The target was the Stage 0 sporulation protein A homolog from Lachnospiraceae.

Target sequence: MFNLSLIEGKILKKILIVEDGVTFLGLLSHVLRNQFEIYEACGVNEALKLLENISVDLICSDYNMPGGTGLELLEQLHRSGKKIPFILMSGTEDSFVTHSVKFYGGTFCNKTDSDLLTTIRKKANCE

Starting nanobody, numbered sequentially: QVQLVESGGGLVQPGGSLRLSCVASGFTGRYIGTNWFRQAPGKEREFVAGVLSFSDYTYYADSVKGRFTVSRDDAKNTVYLQMNSLKPEDTGVYYCKRNSLRTGAELWGQGTQVTVSS

Predicted complex (target, then binder):
Amino acid sequence: MFNLSLIEGKILKKILIVEDGVTFLGLLSHVLRNQFEIYEACGVNEALKLLENISVDLICSDYNMPGGTGLELLEQLHRSGKKIPFILMSGTEDSFVTHSVKFYGGTFCNKTDSDLLTTIRKKANCE
Amino acid sequence: QVQLVESGGGLVQPGGSLRLSCVASGFTGRYIGTNWFRQAPGKEREFVAGVLSFSDYTYYADSVKGRFTVSRDDAKNTVYLQMNSLKPEDTGVYYCKRNSLRTGAELWGQGTQVTVSS
């Protein structure tokens, strides 16, 4: 049985999901895997190591993680000159975080927002 | 000992100006930025203005845009809040806050009183 990505023969857009919560990571990856090539990291250090060896079209990162926040990841990528589309996910909203994400050109999304998947699909396929 | 200390509050007439300082000491880690909050008696603490630690990017609550300006002096480890055209509604205790970039942990100052009254 062919999956959709193999039948099309196209290079799928690549998404790196950075999330320490195994259940949420698994759910998000499962829903997106039929449209995208999914890479997973459980934290900032693993994400940075992956990005040394792969290129992705979108990073979708949780904010609160052991070993570093998703905002630290975004700041480090910005400082290194990498201009990868970036979504920061959080279960809560903090003006500090939302303004910081906006400054770095990223998108903030609440993890419980009904349009999270729509936002991910839009950002991954835009430019 | 990591701490934030606000100063510069006082009593001022409507239309007057004050400059608040937030001096950080003992910090060795990176932080996201510095935010100013205020709390009037019987009300919840509310956001006023902020500045990021990695740039000159500043942001303001709608109620203070055009009247308040945040600035940073990294050599003195100080963030300022210049408050112009003060109104009685600006009365409250003003706090500065930082969040650790690594952990997101909050650090608050003790506050400085601003009173705008005839």

All structures and binding outcomes here were computed, and none came from an assay.

## Mutant 1: N35->D

Bearing N35->D in CDR1, the binder was predicted to bind about as strongly as before. N35 had rested against target F96, whereas the aspartate hydrogen-bonded to target S95. The trade appeared roughly even, and the parent sequence was kept.

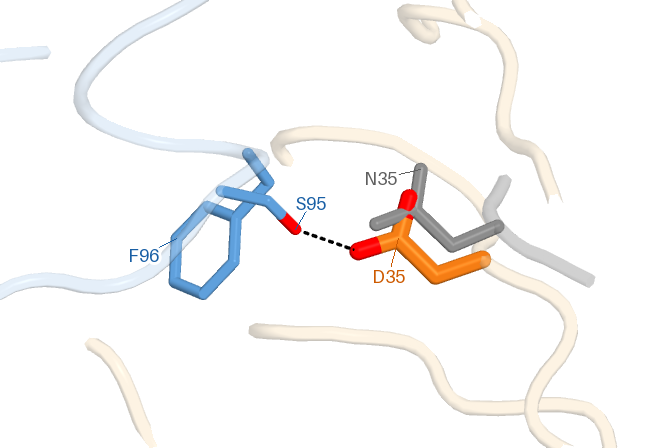
N35->D beside target S95 and F96, with the old side chain gray, the new one orange and target residues blue. Throughout, dashed lines are the polar contacts of just the one model drawn; the text counts only contacts that most of the models share.

## Mutant 2: N35->Y

The prediction for N35->Y was reduced affinity. No reliable bound structure emerged, and the mutation was dropped. Since asparagine and aspartate both fitted beside target F96, tyrosine may simply have been too large.

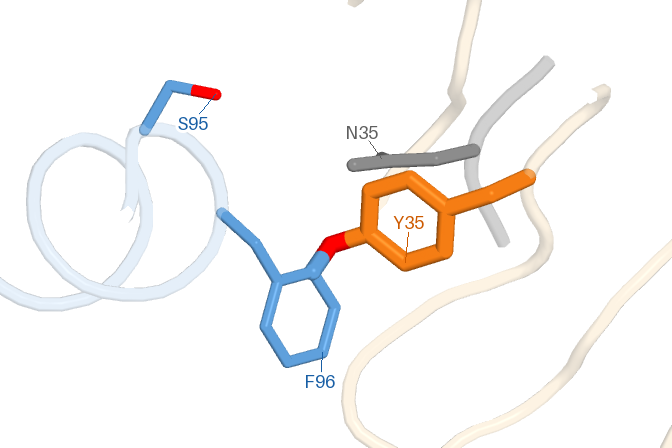
N35->Y beside target S95 and F96.

## Mutant 3: T34->P and R102->H

With T34->P and R102->H in place, modelled binding roughly matched the parent sequence, which was retained. In CDR1, T34 had only grazed target F96, and proline made no lasting contact. In CDR3, histidine preserved the backbone hydrogen bond with target T69, touched G67 and replaced arginine's salt bridge to E72 with a hydrogen bond, perhaps an adequate substitute.

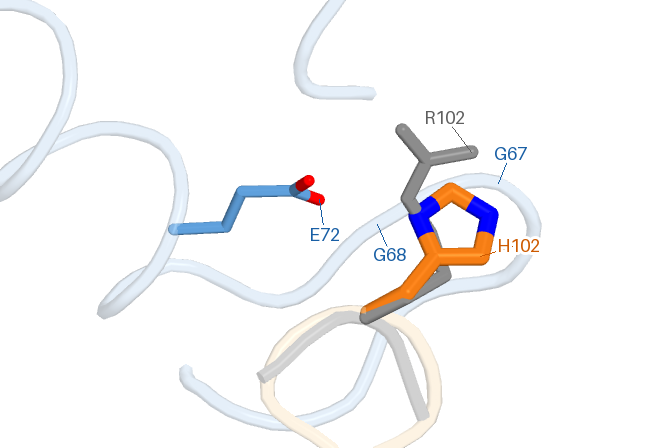
R102->H with target G67, G68 and E72.

## Mutant 4: S55->L and Y57->N

Bearing S55->L and Y57->N, the binder was predicted to bind less strongly, and the pair was dropped. Both original CDR2 residues had lain against target F103, with the tyrosine also reaching H99. Losing that ring or crowding position 55 could have been responsible, but the mutant's placement was uncertain.

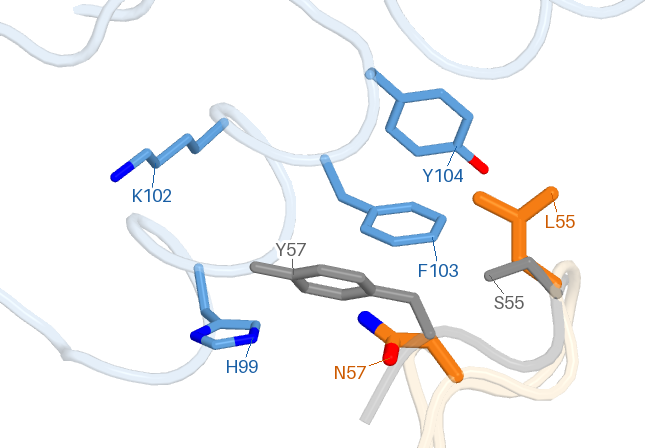
S55->L and Y57->N with target H99, K102, F103 and Y104.

## Mutant 5: Y57->K and L101->I

Y57->K with L101->I was computed to be affinity-reducing and was not kept. Lysine removed the ring facing target H99 and F103, while isoleucine moved the branch point of a CDR3 side chain lying against target L71 and E72. Either could have spoiled the fit, though there was no dependable structure to check.

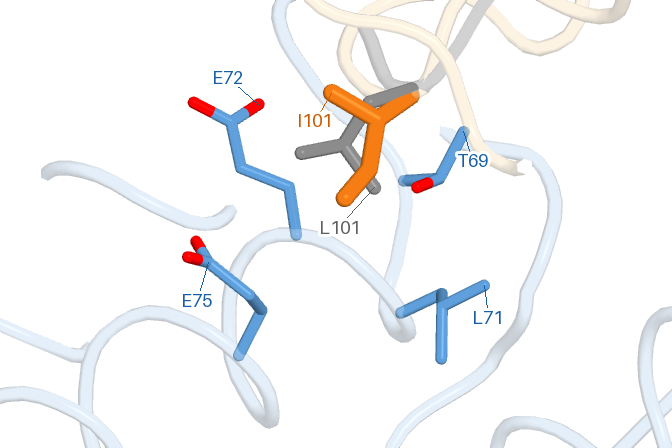
L101->I with target T69, L71, E72 and E75.

## Mutant 6: L52->Q

With L52->Q in place, predicted binding fell below that of the parent sequence, which stayed. The CDR2 leucine had covered target S100 and F103. The mutant could not be placed reliably, but a polar amide plausibly suited that partly aromatic patch less well.

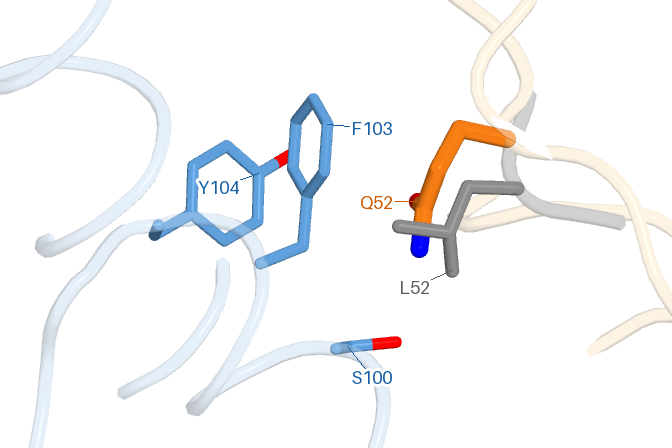
L52->Q with target S100, F103 and Y104.

## Mutant 7: R30->H and Y57->H

Carrying R30->H and Y57->H, the binder was expected to bind more weakly and was set aside. R30 in CDR1 had formed salt bridges with target E72 and E75. A shorter, mostly neutral histidine was unlikely to preserve those, and at position 57 it offered target H99 and F103 a smaller ring. The new contacts remained unresolved.

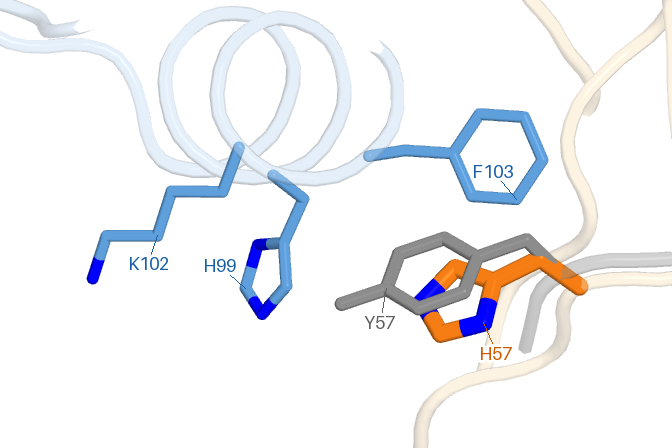
Y57->H with target H99, K102 and F103.

## Mutant 8: L52->I and N99->T

The prediction for L52->I with N99->T was a large gain in affinity, and this became the parent sequence. I52 still met target S100 and F103, and T99 in CDR3 still met target F96. Elsewhere, binder Y57 gained a hydrogen bond to target H99, and binder L101 reached target E75.

Both new residues are beta-branched, which restricts local conformation and may have seated the loops better. Their separate contributions could not be told apart.

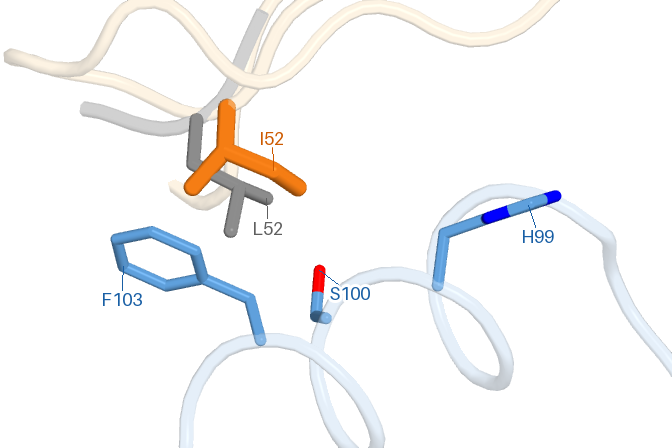
L52->I with target H99, S100 and F103.

## Mutant 9: S55->G

With S55->G in place, modelled binding was far worse than for the new parent sequence, so serine stayed. Glycine lost the contact with target F103, and new packing between binder F54 and target Y104 did not compensate. Glycine may also have loosened CDR2.

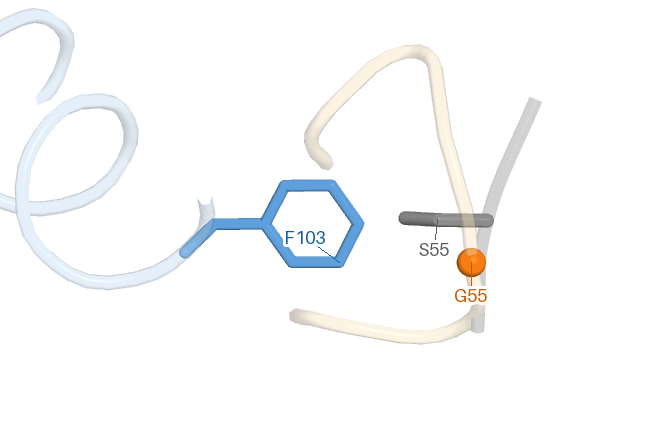
S55->G beside target F103.

## Mutant 10: Y57->G

Bearing Y57->G, the binder was predicted to bind far less strongly, with no trustworthy bound arrangement. Glycine removed the side chain that had packed against target H99 and F103 and hydrogen-bonded to H99. This single mutation pointed to the value of the tyrosine itself, which was retained.

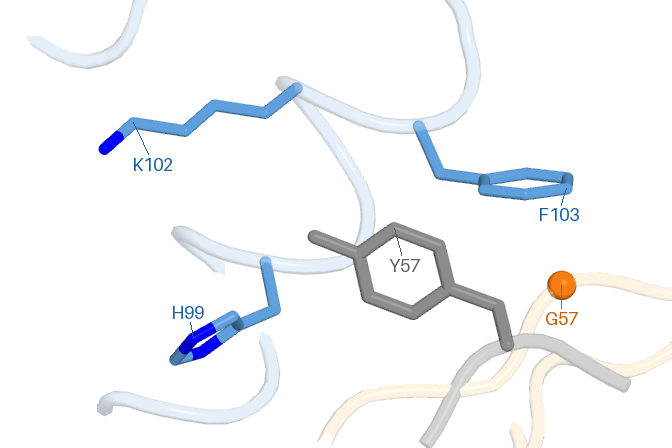
Y57->G with target H99, K102 and F103.

## Mutant 11: Y57->L and L101->W

Y57->L with L101->W was computed to reduce affinity sharply and was discarded. Leucine could not reproduce tyrosine's hydrogen bond to target H99, and tryptophan may have been too bulky for the space beside target L71, E72 and E75. Without a credible complex, both explanations remained guesses.

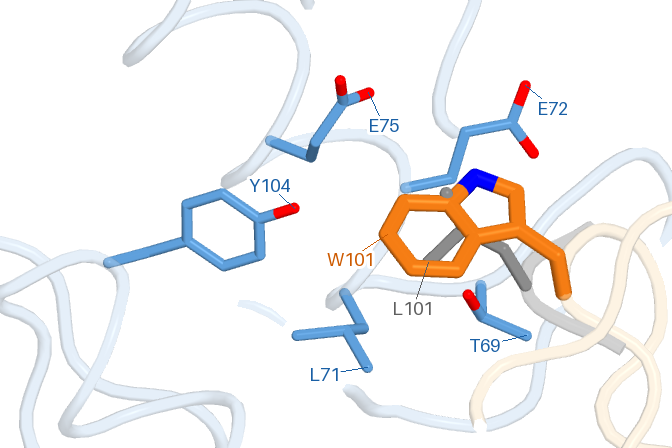
L101->W with target T69, L71, E72, E75 and Y104.

## Mutant 12: L101->Q and R102->N

With L101->Q and R102->N in place, predicted binding was far poorer, and the parent sequence stood. Glutamine hydrogen-bonded to target E75 but lost leucine's packing and its backbone bond to target T69. Asparagine only brushed target G67, G68, T69 and E72, giving up arginine's hydrogen bonds and salt bridge. One new polar contact apparently could not replace all that.

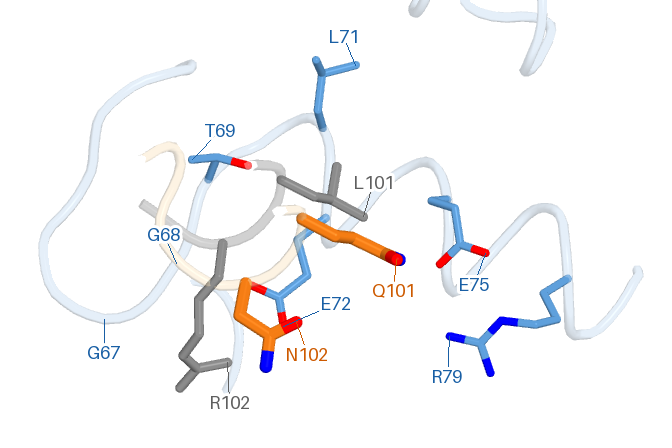
L101->Q and R102->N with target G67, G68, T69, L71, E72, E75 and R79.

## Mutant 13: R102->F

Bearing R102->F, the binder was expected to bind less strongly, so arginine stayed. Phenylalanine kept the backbone bond with target T69 and lay against G67, G68 and E72, but lost the hydrogen bond to G67 and the salt bridge to E72. Together with the earlier histidine mutant, this suggested that target E72 preferred a polar partner.

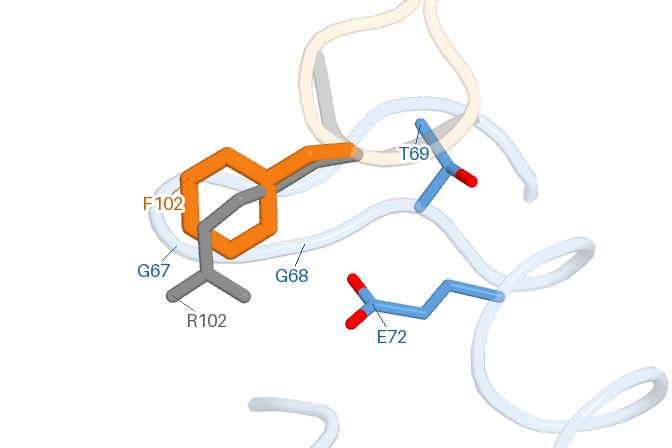
R102->F with target G67, G68, T69 and E72.

## Mutant 14: I32->P

I32->P was predicted to be affinity-enhancing and joined the parent sequence. The CDR1 isoleucine had touched target L71 and F96, whereas proline kept only F96, and binder R30 gained packing against target R79. These contacts did not clearly explain the gain, although proline may have held the loop in a favorable shape.

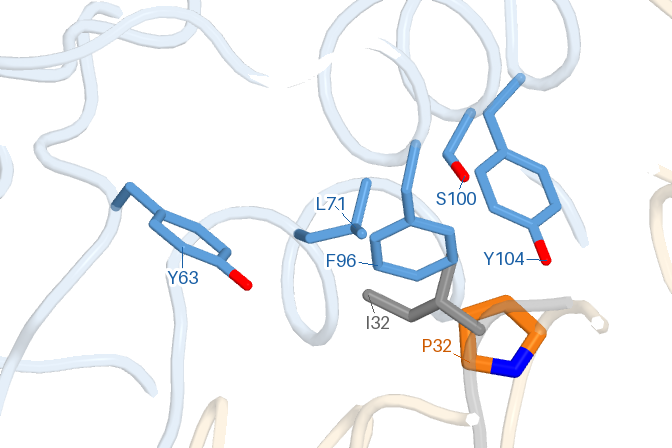
I32->P with target Y63, L71, F96, S100 and Y104.

## Mutant 15: G33->D and S55->V

With G33->D and S55->V in place, modelled binding fell far below the parent sequence, and neither was kept. Aspartate pressed against target F96, which glycine had hardly reached, while valine maintained contact with target F103. Binder Y57 lost its hydrogen bond to target H99, and binder R30 its packing against target R79. A charge against an aromatic ring, or extra bulk in CDR2, could have disturbed the fit.

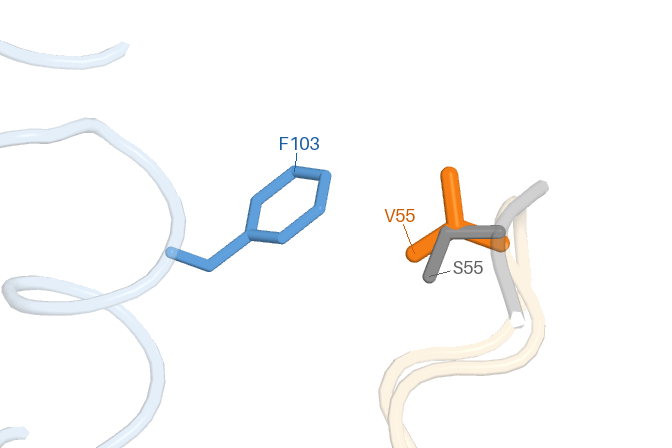
S55->V beside target F103.

## Mutant 16: R30->S and F54->P

Carrying R30->S and F54->P, the binder was predicted to bind more strongly and became the parent sequence. Serine gave up a salt bridge to target E75 and packing against R79, but also removed a positive charge near that arginine. Position 54 made no lasting contact before or after, and binder N35 lost its contact with target F96. Less repulsion or a stiffer CDR2 might have outweighed the losses.

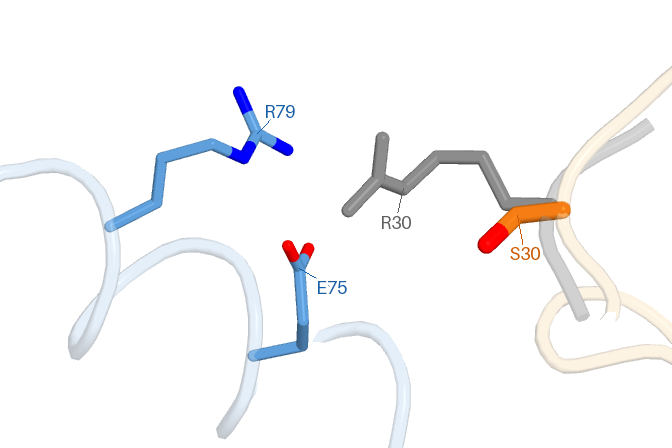
R30->S with target E75 and R79.

## Mutant 17: S55->F and T103->V

The prediction for S55->F with T103->V was a large loss of affinity, and the pair was dropped. Phenylalanine still met target F103. In CDR3, threonine had skimmed target T69, whereas valine packed against target Y63 and N64.

Binder L101 now reached target F96, and binder E106 moved away from target D94, but binder R102 lost its hydrogen bonds to target G67 and T69. The binder seemed to have shifted, gaining packing at the expense of its backbone anchor.

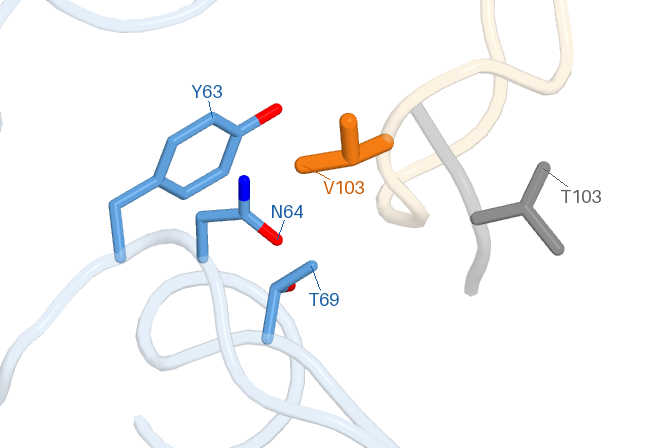
T103->V with target Y63, N64 and T69, with the old binder laid onto the new pose.

## The resulting design

The best design was mutant 16, carrying R30->S, I32->P, L52->I, F54->P and N99->T. Its interface was modelled with confidence, and its predicted binding was far better than that of the starting nanobody.

Final sequence: QVQLVESGGGLVQPGGSLRLSCVASGFTGSYPGTNWFRQAPGKEREFVAGVISPSDYTYYADSVKGRFTVSRDDAKNTVYLQMNSLKPEDTGVYYCKRTSLRTGAELWGQGTQVTVSS

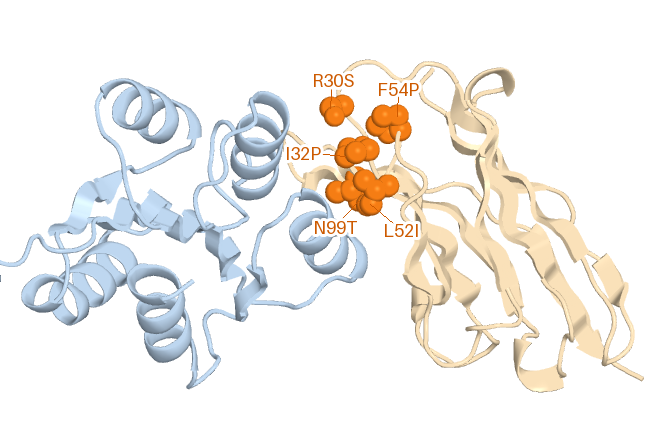
The final complex, with the target pale blue, the binder pale orange and side chains that differ from the start as orange spheres.

## What the target wanted

Around target H99, S100 and F103, the predictions favored an aliphatic residue at binder position 52, serine at 55 and tyrosine at 57, with binder Y59 also packing there. Target F96 was covered by the compact binder residues P32 and T99, although T99 was only tested together with I52. Binder K97 paired with target D94 and framework F47 touched target S95, but neither was varied.

Along target G67 to E75, the predictions favored leucine at binder position 101 and a residue at 102 able to bond to target E72, with both backbones anchored to target T69. Prolines at 32 and, alongside S30, at 54 suggested that loop shape also mattered.

The predictions argued against tyrosine at binder position 35, glutamine at 52, glycine at 55 or 57, and phenylalanine at 102. Larger residues at 55 and replacements for L101 also fared poorly, though only double mutants tested them.